The target is a helix-turn-helix domain protein from Acididesulfobacillus acetoxydans.

Target sequence: MDSVGQLLAQLREEKGLSQAELAKLVGTTANHICDLERGKPGSIALLAKLAVVLDVPLEEVWLRGNRPEP

Starting nanobody, numbered sequentially along its chain: QVKLEESGGGLVQAGGSLRLSCAASERLDDDYNVAWFRQAPGAEREFVAVILGIDDFTYYADSVKGRFTISRDNAKVTVYLQMNNLKREDTAVYFCAVSKGGIAPGSPEYYDYWGQGTQVTVSS

The two are predicted to dock like this:
């Protein structure tokens, strides 16, 4: 079972991006990306930018389905 | 219902520039994201660029990054695509599309409203 944060990490790695590179693309810090990948909450604005960059509707998935399946 | 009208397409030589416009029938507030897609003959629609309603964040396909710029007017009625250093592979019908409800990944199924398309042809 993968959390939405683990999905973020997988998608980022598939794009060949470090956490720092992704952070630069969306205007945040590498530590913030790390926190999101560990499941910490993100703002709607940040999730929308990540959804564009990673091509997944993360803000809806994160807010409505953040409880991962076992 | 949002209606979209693209303009500015045409024939241009490689290395040249064009500016596409996408005029909306109403103001597109912060909940709307506007994207450009393109479709060459026999291909699927391909993401080109998006500008988000929230804070005007922009993102580009790798194939156009550094050459194309998406922007919009202050009234949020018209979105532009400035295309510089055009290449043969940029030849396509270009569509603007709008996603209502805030989510705009690069896949066409997430966009609710579409223009009719404008042809861009780059000669070598």
């Amino acid at each position: 079972m993968d959390s939405v944060g683990q999905l973020l990490a997988q998608l980022r790695e598939e794009k060949g991006l470090s956490q720092a590179e992704l952070a630069k693309l969306v205007g945040t810090t590498a530590n913030h990306i790390c926190d999101l990948e560990r499941g910490k909450p993100g703002s709607i604005a940040l999730l929308a930018k990540l959804a564009v960059v990673l091509d997944v509707p993360l803000e809806e998935v994160w807010l409505r389905g953040n409880r991962p399946e076992p | 219902q949002v209606k979209l009208e693209e303009s500015g397409g045409g024939l241009v030589q490689a290395g040249g520039s064009l500016r596409l416009s996408c005029a909306a029938s109403e103001r597109l507030d912060d909940d709307y994201n506007v994207a450009w897609f393109r479709q060459a003959p026999g291909a699927e629609r391909e993401f080109v660029a998006v500008i988000l309603g929230i804070d005007d964040f922009t993102y580009y396909a790798d194939s156009v990054k550094g050459r194309f710029t998406i922007s919009r007017d202050n009234a949020k009625v018209t979105v532009y695509l400035q295309m510089n250093n055009l290449k043969r592979e940029d030849t396509a019908v270009y569509f603007c599309a709008v996603s209502k409800g805030g989510i705009a990944p690069g896949s066409p199924e997430y966009y609710d409203y579409w223009g009719q398309g404008t042809q861009v042809t780059v000669s070598s």

All structures and effects on binding here are a prediction model's presumably reasonable guesses, not measurements.

## Step 1: Position 104

The first replacement, p.Ala104Arg, alters a binder CDR3 residue that only grazes target Val52. The variant's affinity is estimated to be close to that of the starting design, which remains the template (the best design so far). The arginine forms a salt bridge with target Asp55 and rests on Pro57, while binder Ile103 trades target Glu59 for Val52. Exposure to water may limit what the charge pair is worth.

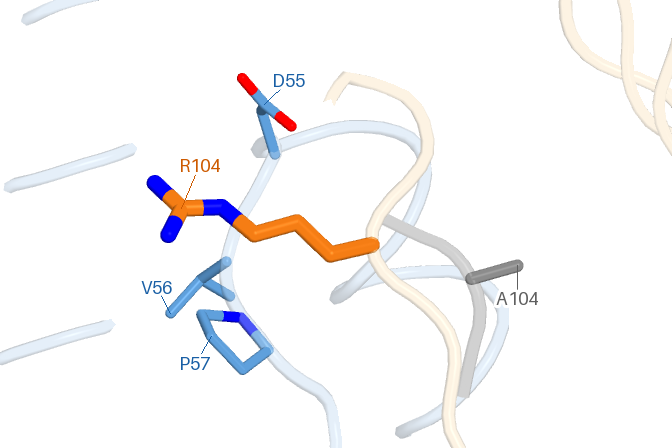
The site of p.Ala104Arg beside target Asp55, Val56 and Pro57, with the old side chain gray, the new one orange and target residues blue. Throughout, dashed lines are the polar contacts of just the one model drawn; the discussion ignores those that don't recur across predictions.

## Step 2: Positions 52, 57 and 102

Next comes p.Leu52Arg + p.Phe57Leu + p.Gly102Phe. In CDR2, Leu52 lies against target Ala48, Lys49 and Val52, and Phe57 covers target Leu25, Val26, Lys49 and Val53; CDR3's Gly102 skims target Ala48 and Glu59. Judged against the template, the trio confers diminished predicted binding and is dropped. The model cannot place this variant reliably. A positive charge near target Lys49 or the loss of the CDR2 ring could be responsible.

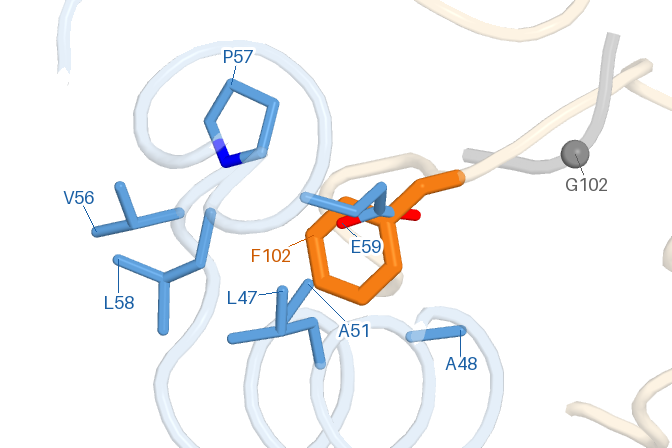
The p.Gly102Phe site with target Leu47, Ala48, Ala51 and Glu59.

## Step 3: Position 102

With p.Gly102Trp, the glycine near target Ala48 and Glu59 becomes a large aromatic. This probably makes no difference to binding, and the template stands. The ring reaches target Leu47, Ala48, Ala51, Glu59 and Trp62, but binder Ile103 loses Glu59. There is evidently room for bulk, though filling it brings no net gain here.

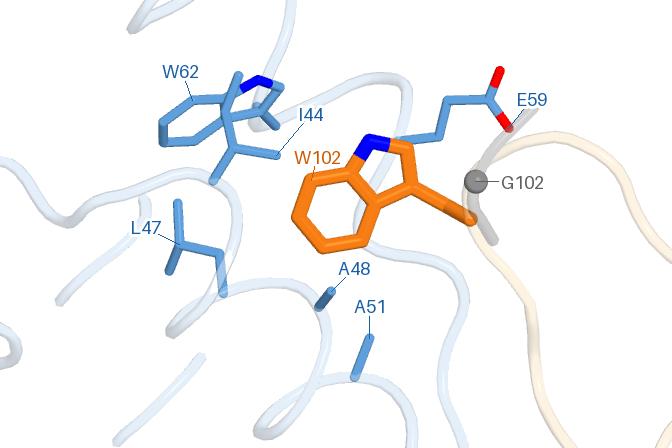
The p.Gly102Trp site with target Leu47, Ala48, Ala51, Glu59 and Trp62.

## Step 4: Positions 104 and 105

In p.Ala104Arg + p.Pro105Leu, the alanine near target Val52 changes along with a proline resting on target Val56 and Pro57. My read of the prediction: probably a loss in affinity, so neither is kept. No dependable pose emerges. The arginine alone is tolerated, which points to the leucine or the pairing in this particular loop.

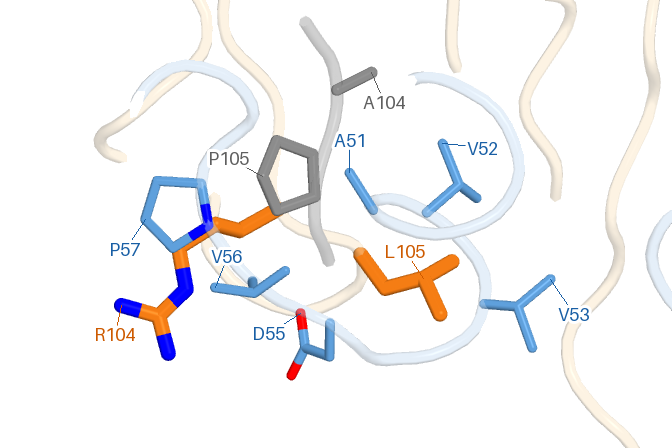
The p.Ala104Arg + p.Pro105Leu sites with target Val52, Asp55, Val56 and Pro57.

## Step 5: Position 106

Binder Gly106 hydrogen-bonds through its backbone to target Asp55. Following p.Gly106Ile, the binder is expected to hold the target as tightly as the template, which stays. The hydrogen bond survives, and the isoleucine leans on that aspartate, probably too polar a partner to reward it much.

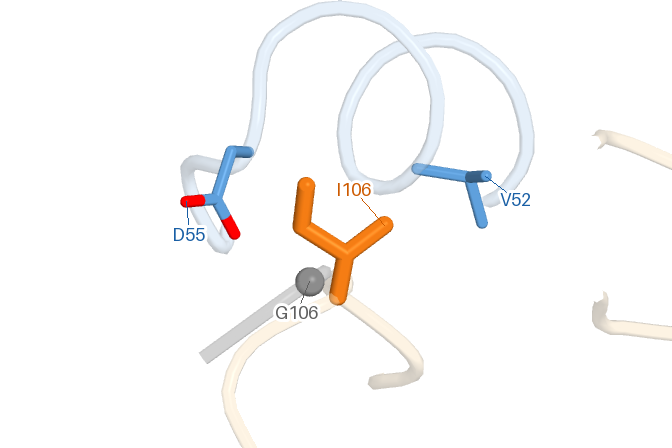
The p.Gly106Ile site with target Val52 and Asp55.

## Step 6: Position 103

Binder Ile103 sits against target Glu59. Should the binder carry p.Ile103Gly, its predicted affinity holds steady, leaving the template unchanged. The glycine makes no lasting target contact, so the isoleucine's packing appears dispensable.

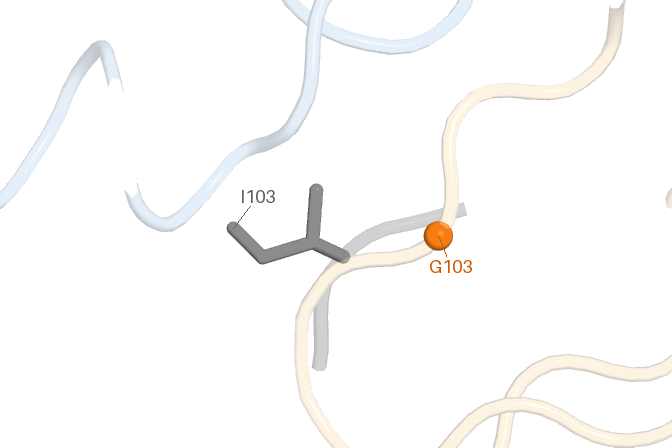
The binder around p.Ile103Gly.

## Step 7: Position 59

In CDR2, p.Tyr59Asp replaces a ring lying across the target's helical Val52 and Val53. The variant's affinity is estimated to be lower than the template's, and it is set aside. Its docking is uncertain; a small, charged side chain presumably covers two valines poorly.

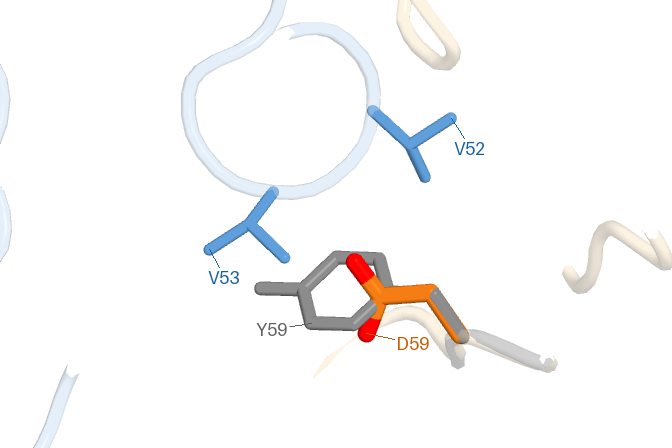
The p.Tyr59Asp site with target Val52 and Val53.

## Step 8: Positions 105 and 106

The pair p.Pro105Leu + p.Gly106Thr alters the proline on target Val56 and Pro57 and the glycine bonded to target Asp55. Relative to the template, it confers no predicted change in binding and is not adopted. The leucine extends its reach to target Ala51 and Asp55, and the threonine adds a hydrogen bond to that aspartate. Losses may offset this, as binder Leu52, Ile103 and Tyr110 release target Val52, Glu59 and Pro57 respectively.

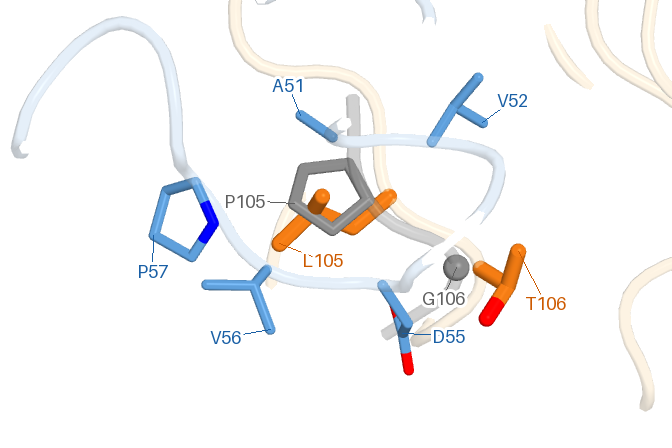
The p.Pro105Leu + p.Gly106Thr sites with target Ala51, Asp55, Val56 and Pro57.

## Step 9: Position 59

With p.Tyr59Met, a flexible nonpolar chain replaces the ring over target Val52 and Val53. This probably impairs binding in the model and is discarded. No convincing complex results, suggesting that the valines need the tyrosine's broad, rigid shape as well as nonpolar cover.

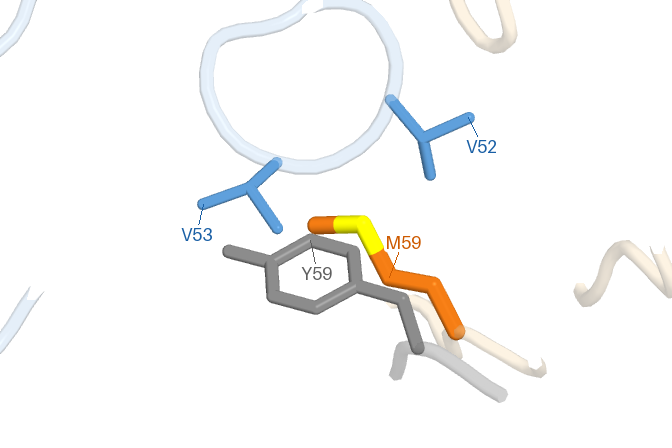
The p.Tyr59Met site with target Val52 and Val53.

## Step 10: Positions 57 and 59

Both rings become aliphatic in p.Phe57Leu + p.Tyr59Val. Phe57 spans target Leu25, Val26, Lys49 and Val53, and Tyr59 adjoins it on target Val52 and Val53. I read this as a probable loss in predicted affinity, so the template is retained. The pose is unresolved, plausibly because smaller side chains leave the patch underfilled.

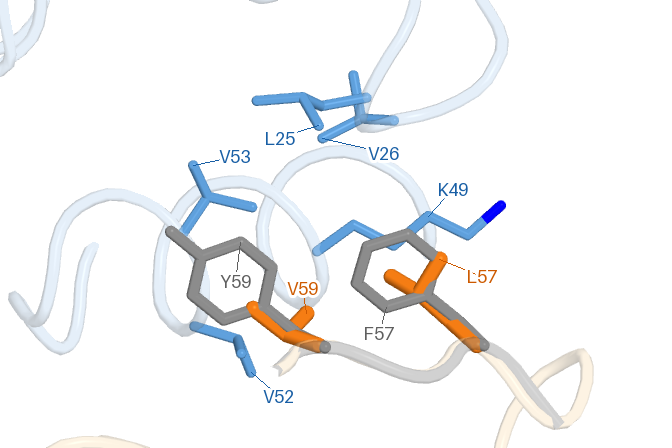
The p.Phe57Leu + p.Tyr59Val sites with target Leu25, Val26, Lys49, Val52 and Val53.

## Step 11: Positions 59 and 107

Tyr59 covers the two target valines, while CDR3's Ser107 just brushes target Asp55. After p.Tyr59Ile + p.Ser107Glu, the binder is expected to bind less tightly, and both are left behind. The model settles on no clear arrangement. Losing the ring could suffice, though the glutamate may also repel the target aspartate.

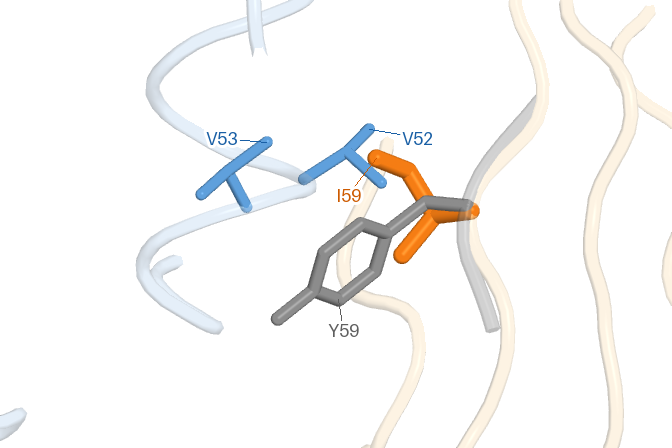
The p.Tyr59Ile site with target Val52 and Val53.

## Step 12: Positions 50 and 55

Binder Val50 touches target Val52, and the binder's own Asp55, in CDR2, forms a salt bridge with target Lys49. With p.Val50Leu + p.Asp55Trp, computed affinity falls, so the template holds. The placement is unreliable. The lost charge pair and crowding by either larger residue are possible causes that this step cannot separate.

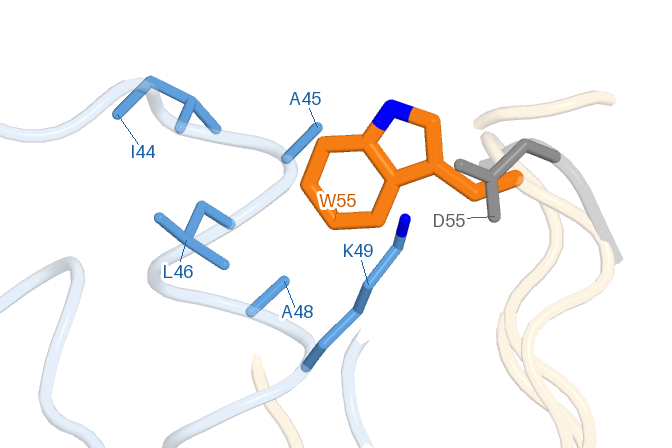
The p.Asp55Trp site with target Ala45, Ala48 and Lys49.

## Step 13: Positions 57 and 110

In p.Phe57Gly + p.Tyr110Val, the ring on target Leu25, Val26, Lys49 and Val53 goes, as does a CDR3 ring on target Pro57. Estimated affinity is below the template's, and the variant is rejected. No trustworthy pose is available. Phe57 is the likelier cause, since step 8 tolerates losing Tyr110's contact.

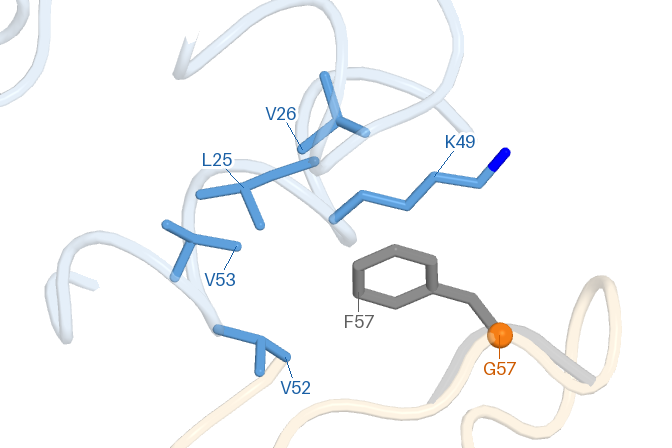
The p.Phe57Gly site with target Leu25, Val26, Lys49 and Val53.

## Step 14: Positions 105 to 107

The set p.Pro105Leu + p.Gly106Ile + p.Ser107Arg changes the proline on target Val56 and Pro57, the glycine bonded to target Asp55, and the serine grazing that aspartate. Judged against the template, it confers improved predicted binding and becomes the new template.

Leu105 contacts target Ala51, Asp55, Val56 and Pro57. Ile106 rests on target Asp55 without the former hydrogen bond, and binder Tyr110 leaves target Pro57. Arg107 engages the aspartate through both a salt bridge and a hydrogen bond to its backbone. That two-way grip is a plausible source of the gain, but the arginine is never tested alone.

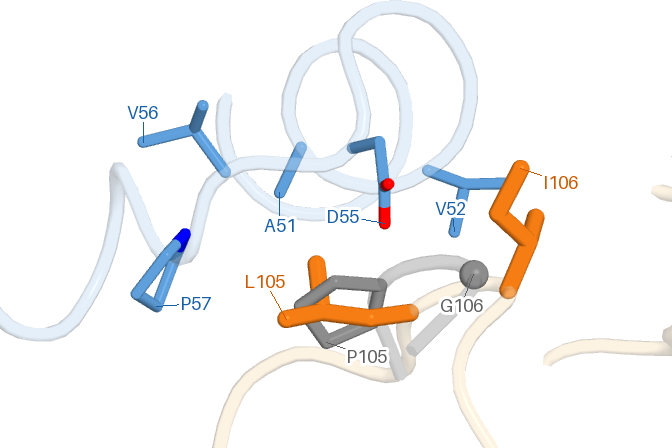
The p.Pro105Leu + p.Gly106Ile sites with target Ala51, Asp55, Val56 and Pro57.

## Step 15: Positions 102 and 104

In this template, Gly102 lightly touches target Glu59 and Ala104 lightly touches target Val52. The pair p.Gly102Trp + p.Ala104Arg probably improves binding in the model and is carried forward.

The pose shifts. Trp102 lies against target Ala48 and Leu58, with a backbone-to-backbone hydrogen bond to the latter. Arg104 stretches along target Asp55, Val56 and Pro57 and bonds to the aspartate's backbone. Leu105 trades target Ala51 and Val56 for Val52, while binder Leu52 leaves target Ala48. Each replacement is neutral alone on the starting design, and Arg104 with Leu105 fares worse in step 4, so the benefit seems to depend on the surrounding loop.

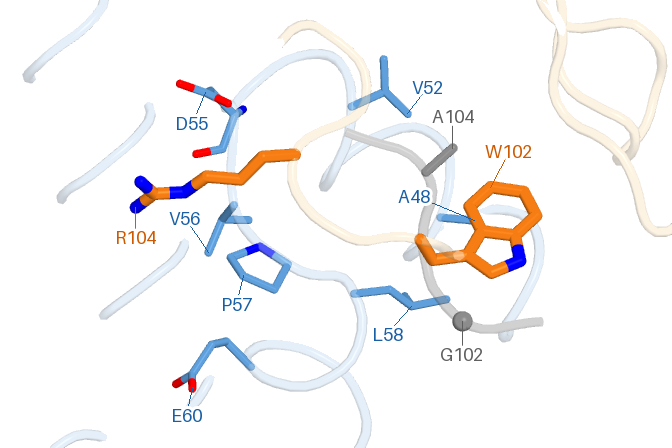
The p.Gly102Trp + p.Ala104Arg sites with target Ala48, Asp55, Val56, Pro57 and Leu58.

## Step 16: Position 53

The CDR2 replacement p.Gly53Ser affects a residue with no persistent target contact. My read of the prediction: probably a gain in affinity, and the serine joins the template. It makes no stable contact either, so the contacts offer no explanation; it may restrain the loop.

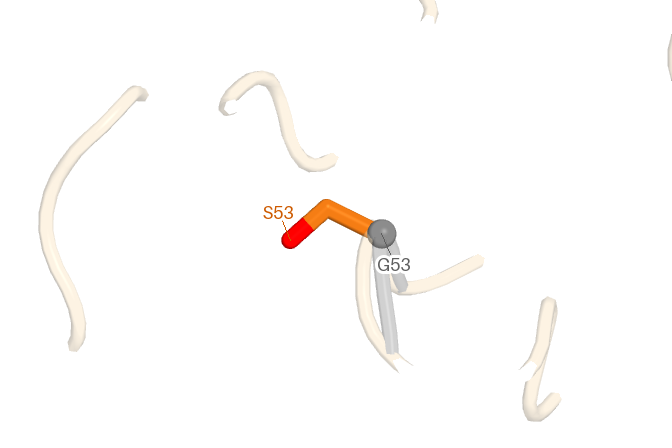
The binder around p.Gly53Ser.

## Step 17: Positions 99 and 103

In CDR3, Ser99 has no regular target partner, and Ile103 now rests on target Pro57. Following p.Ser99Thr + p.Ile103Gly, the binder is predicted to bind more tightly, and both enter the template. Thr99 still has no partner, and Gly103 only skims target Val56, Pro57 and Leu58. Glycine might ease the loop's path between Trp102 and Arg104, but neither replacement is isolated in this background.

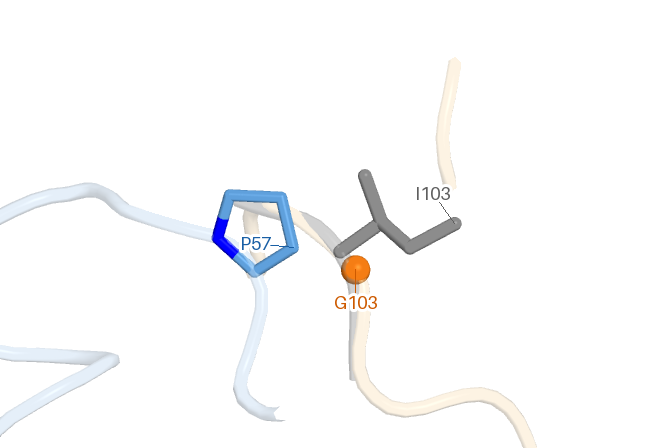
The p.Ile103Gly site with target Pro57.

## Step 18: Position 55

Binder Asp55 both lies against target Lys49 and forms a salt bridge with it. Should the binder carry p.Asp55Glu, its computed affinity stays level, so the aspartate remains. Glutamate keeps the bridge without the packing, suggesting that charge matters more than length.

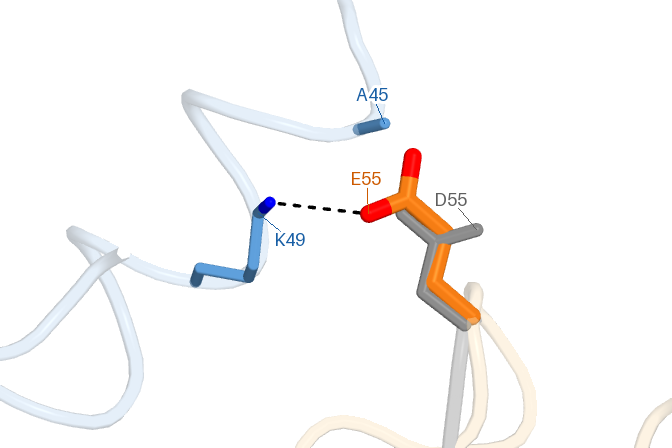
The p.Asp55Glu site with target Ala45 and Lys49.

## What this target wants

The best design comes from step 17, with a confidently modelled interface and predicted binding far better than the start's.

Final sequence: QVKLEESGGGLVQAGGSLRLSCAASERLDDDYNVAWFRQAPGAEREFVAVILSIDDFTYYADSVKGRFTISRDNAKVTVYLQMNNLKREDTAVYFCAVTKGWGRLIRPEYYDYWGQGTQVTVSS

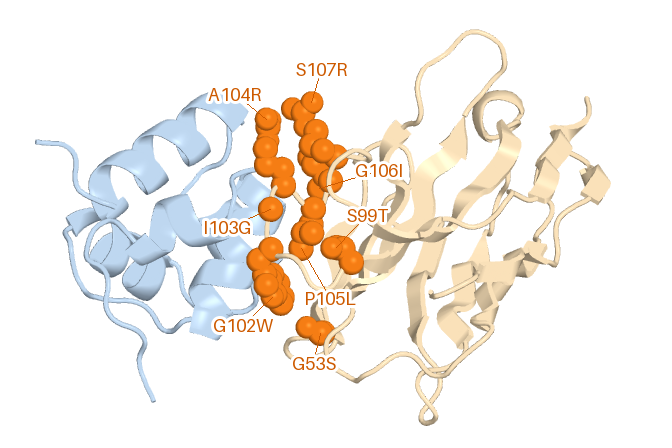
The whole final complex, with the target pale blue, the binder pale orange and side chains that differ from the start as orange spheres.

On the target's helices, the predictions favor keeping CDR2's rings: Phe57 over target Leu25, Val26, Lys49 and Val53, and Tyr59 over target Val52 and Val53. Every variant lacking either fares worse, although only Tyr59 is replaced alone. Nonpolar binder Leu52 and Ile54 cover target Val52 and Ala45, and either acid at binder position 55 suits target Lys49.

In CDR3, they favor a combination: Arg104 and Arg107 forming salt bridges with target Asp55, Ile106 alongside, Leu105 on target Val52, and bulky Trp102 against target Ala48 and Leu58. Ser53, and Thr99 together with Gly103, help for reasons the contacts do not reveal.

The predictions argue against shrinking the CDR2 rings and, less firmly, against removing the acid facing target Lys49 or placing like charges near target Lys49 or Asp55. Extra CDR3 contacts alone are a poor guide, since the modelled gains in that loop come only when replacements are combined.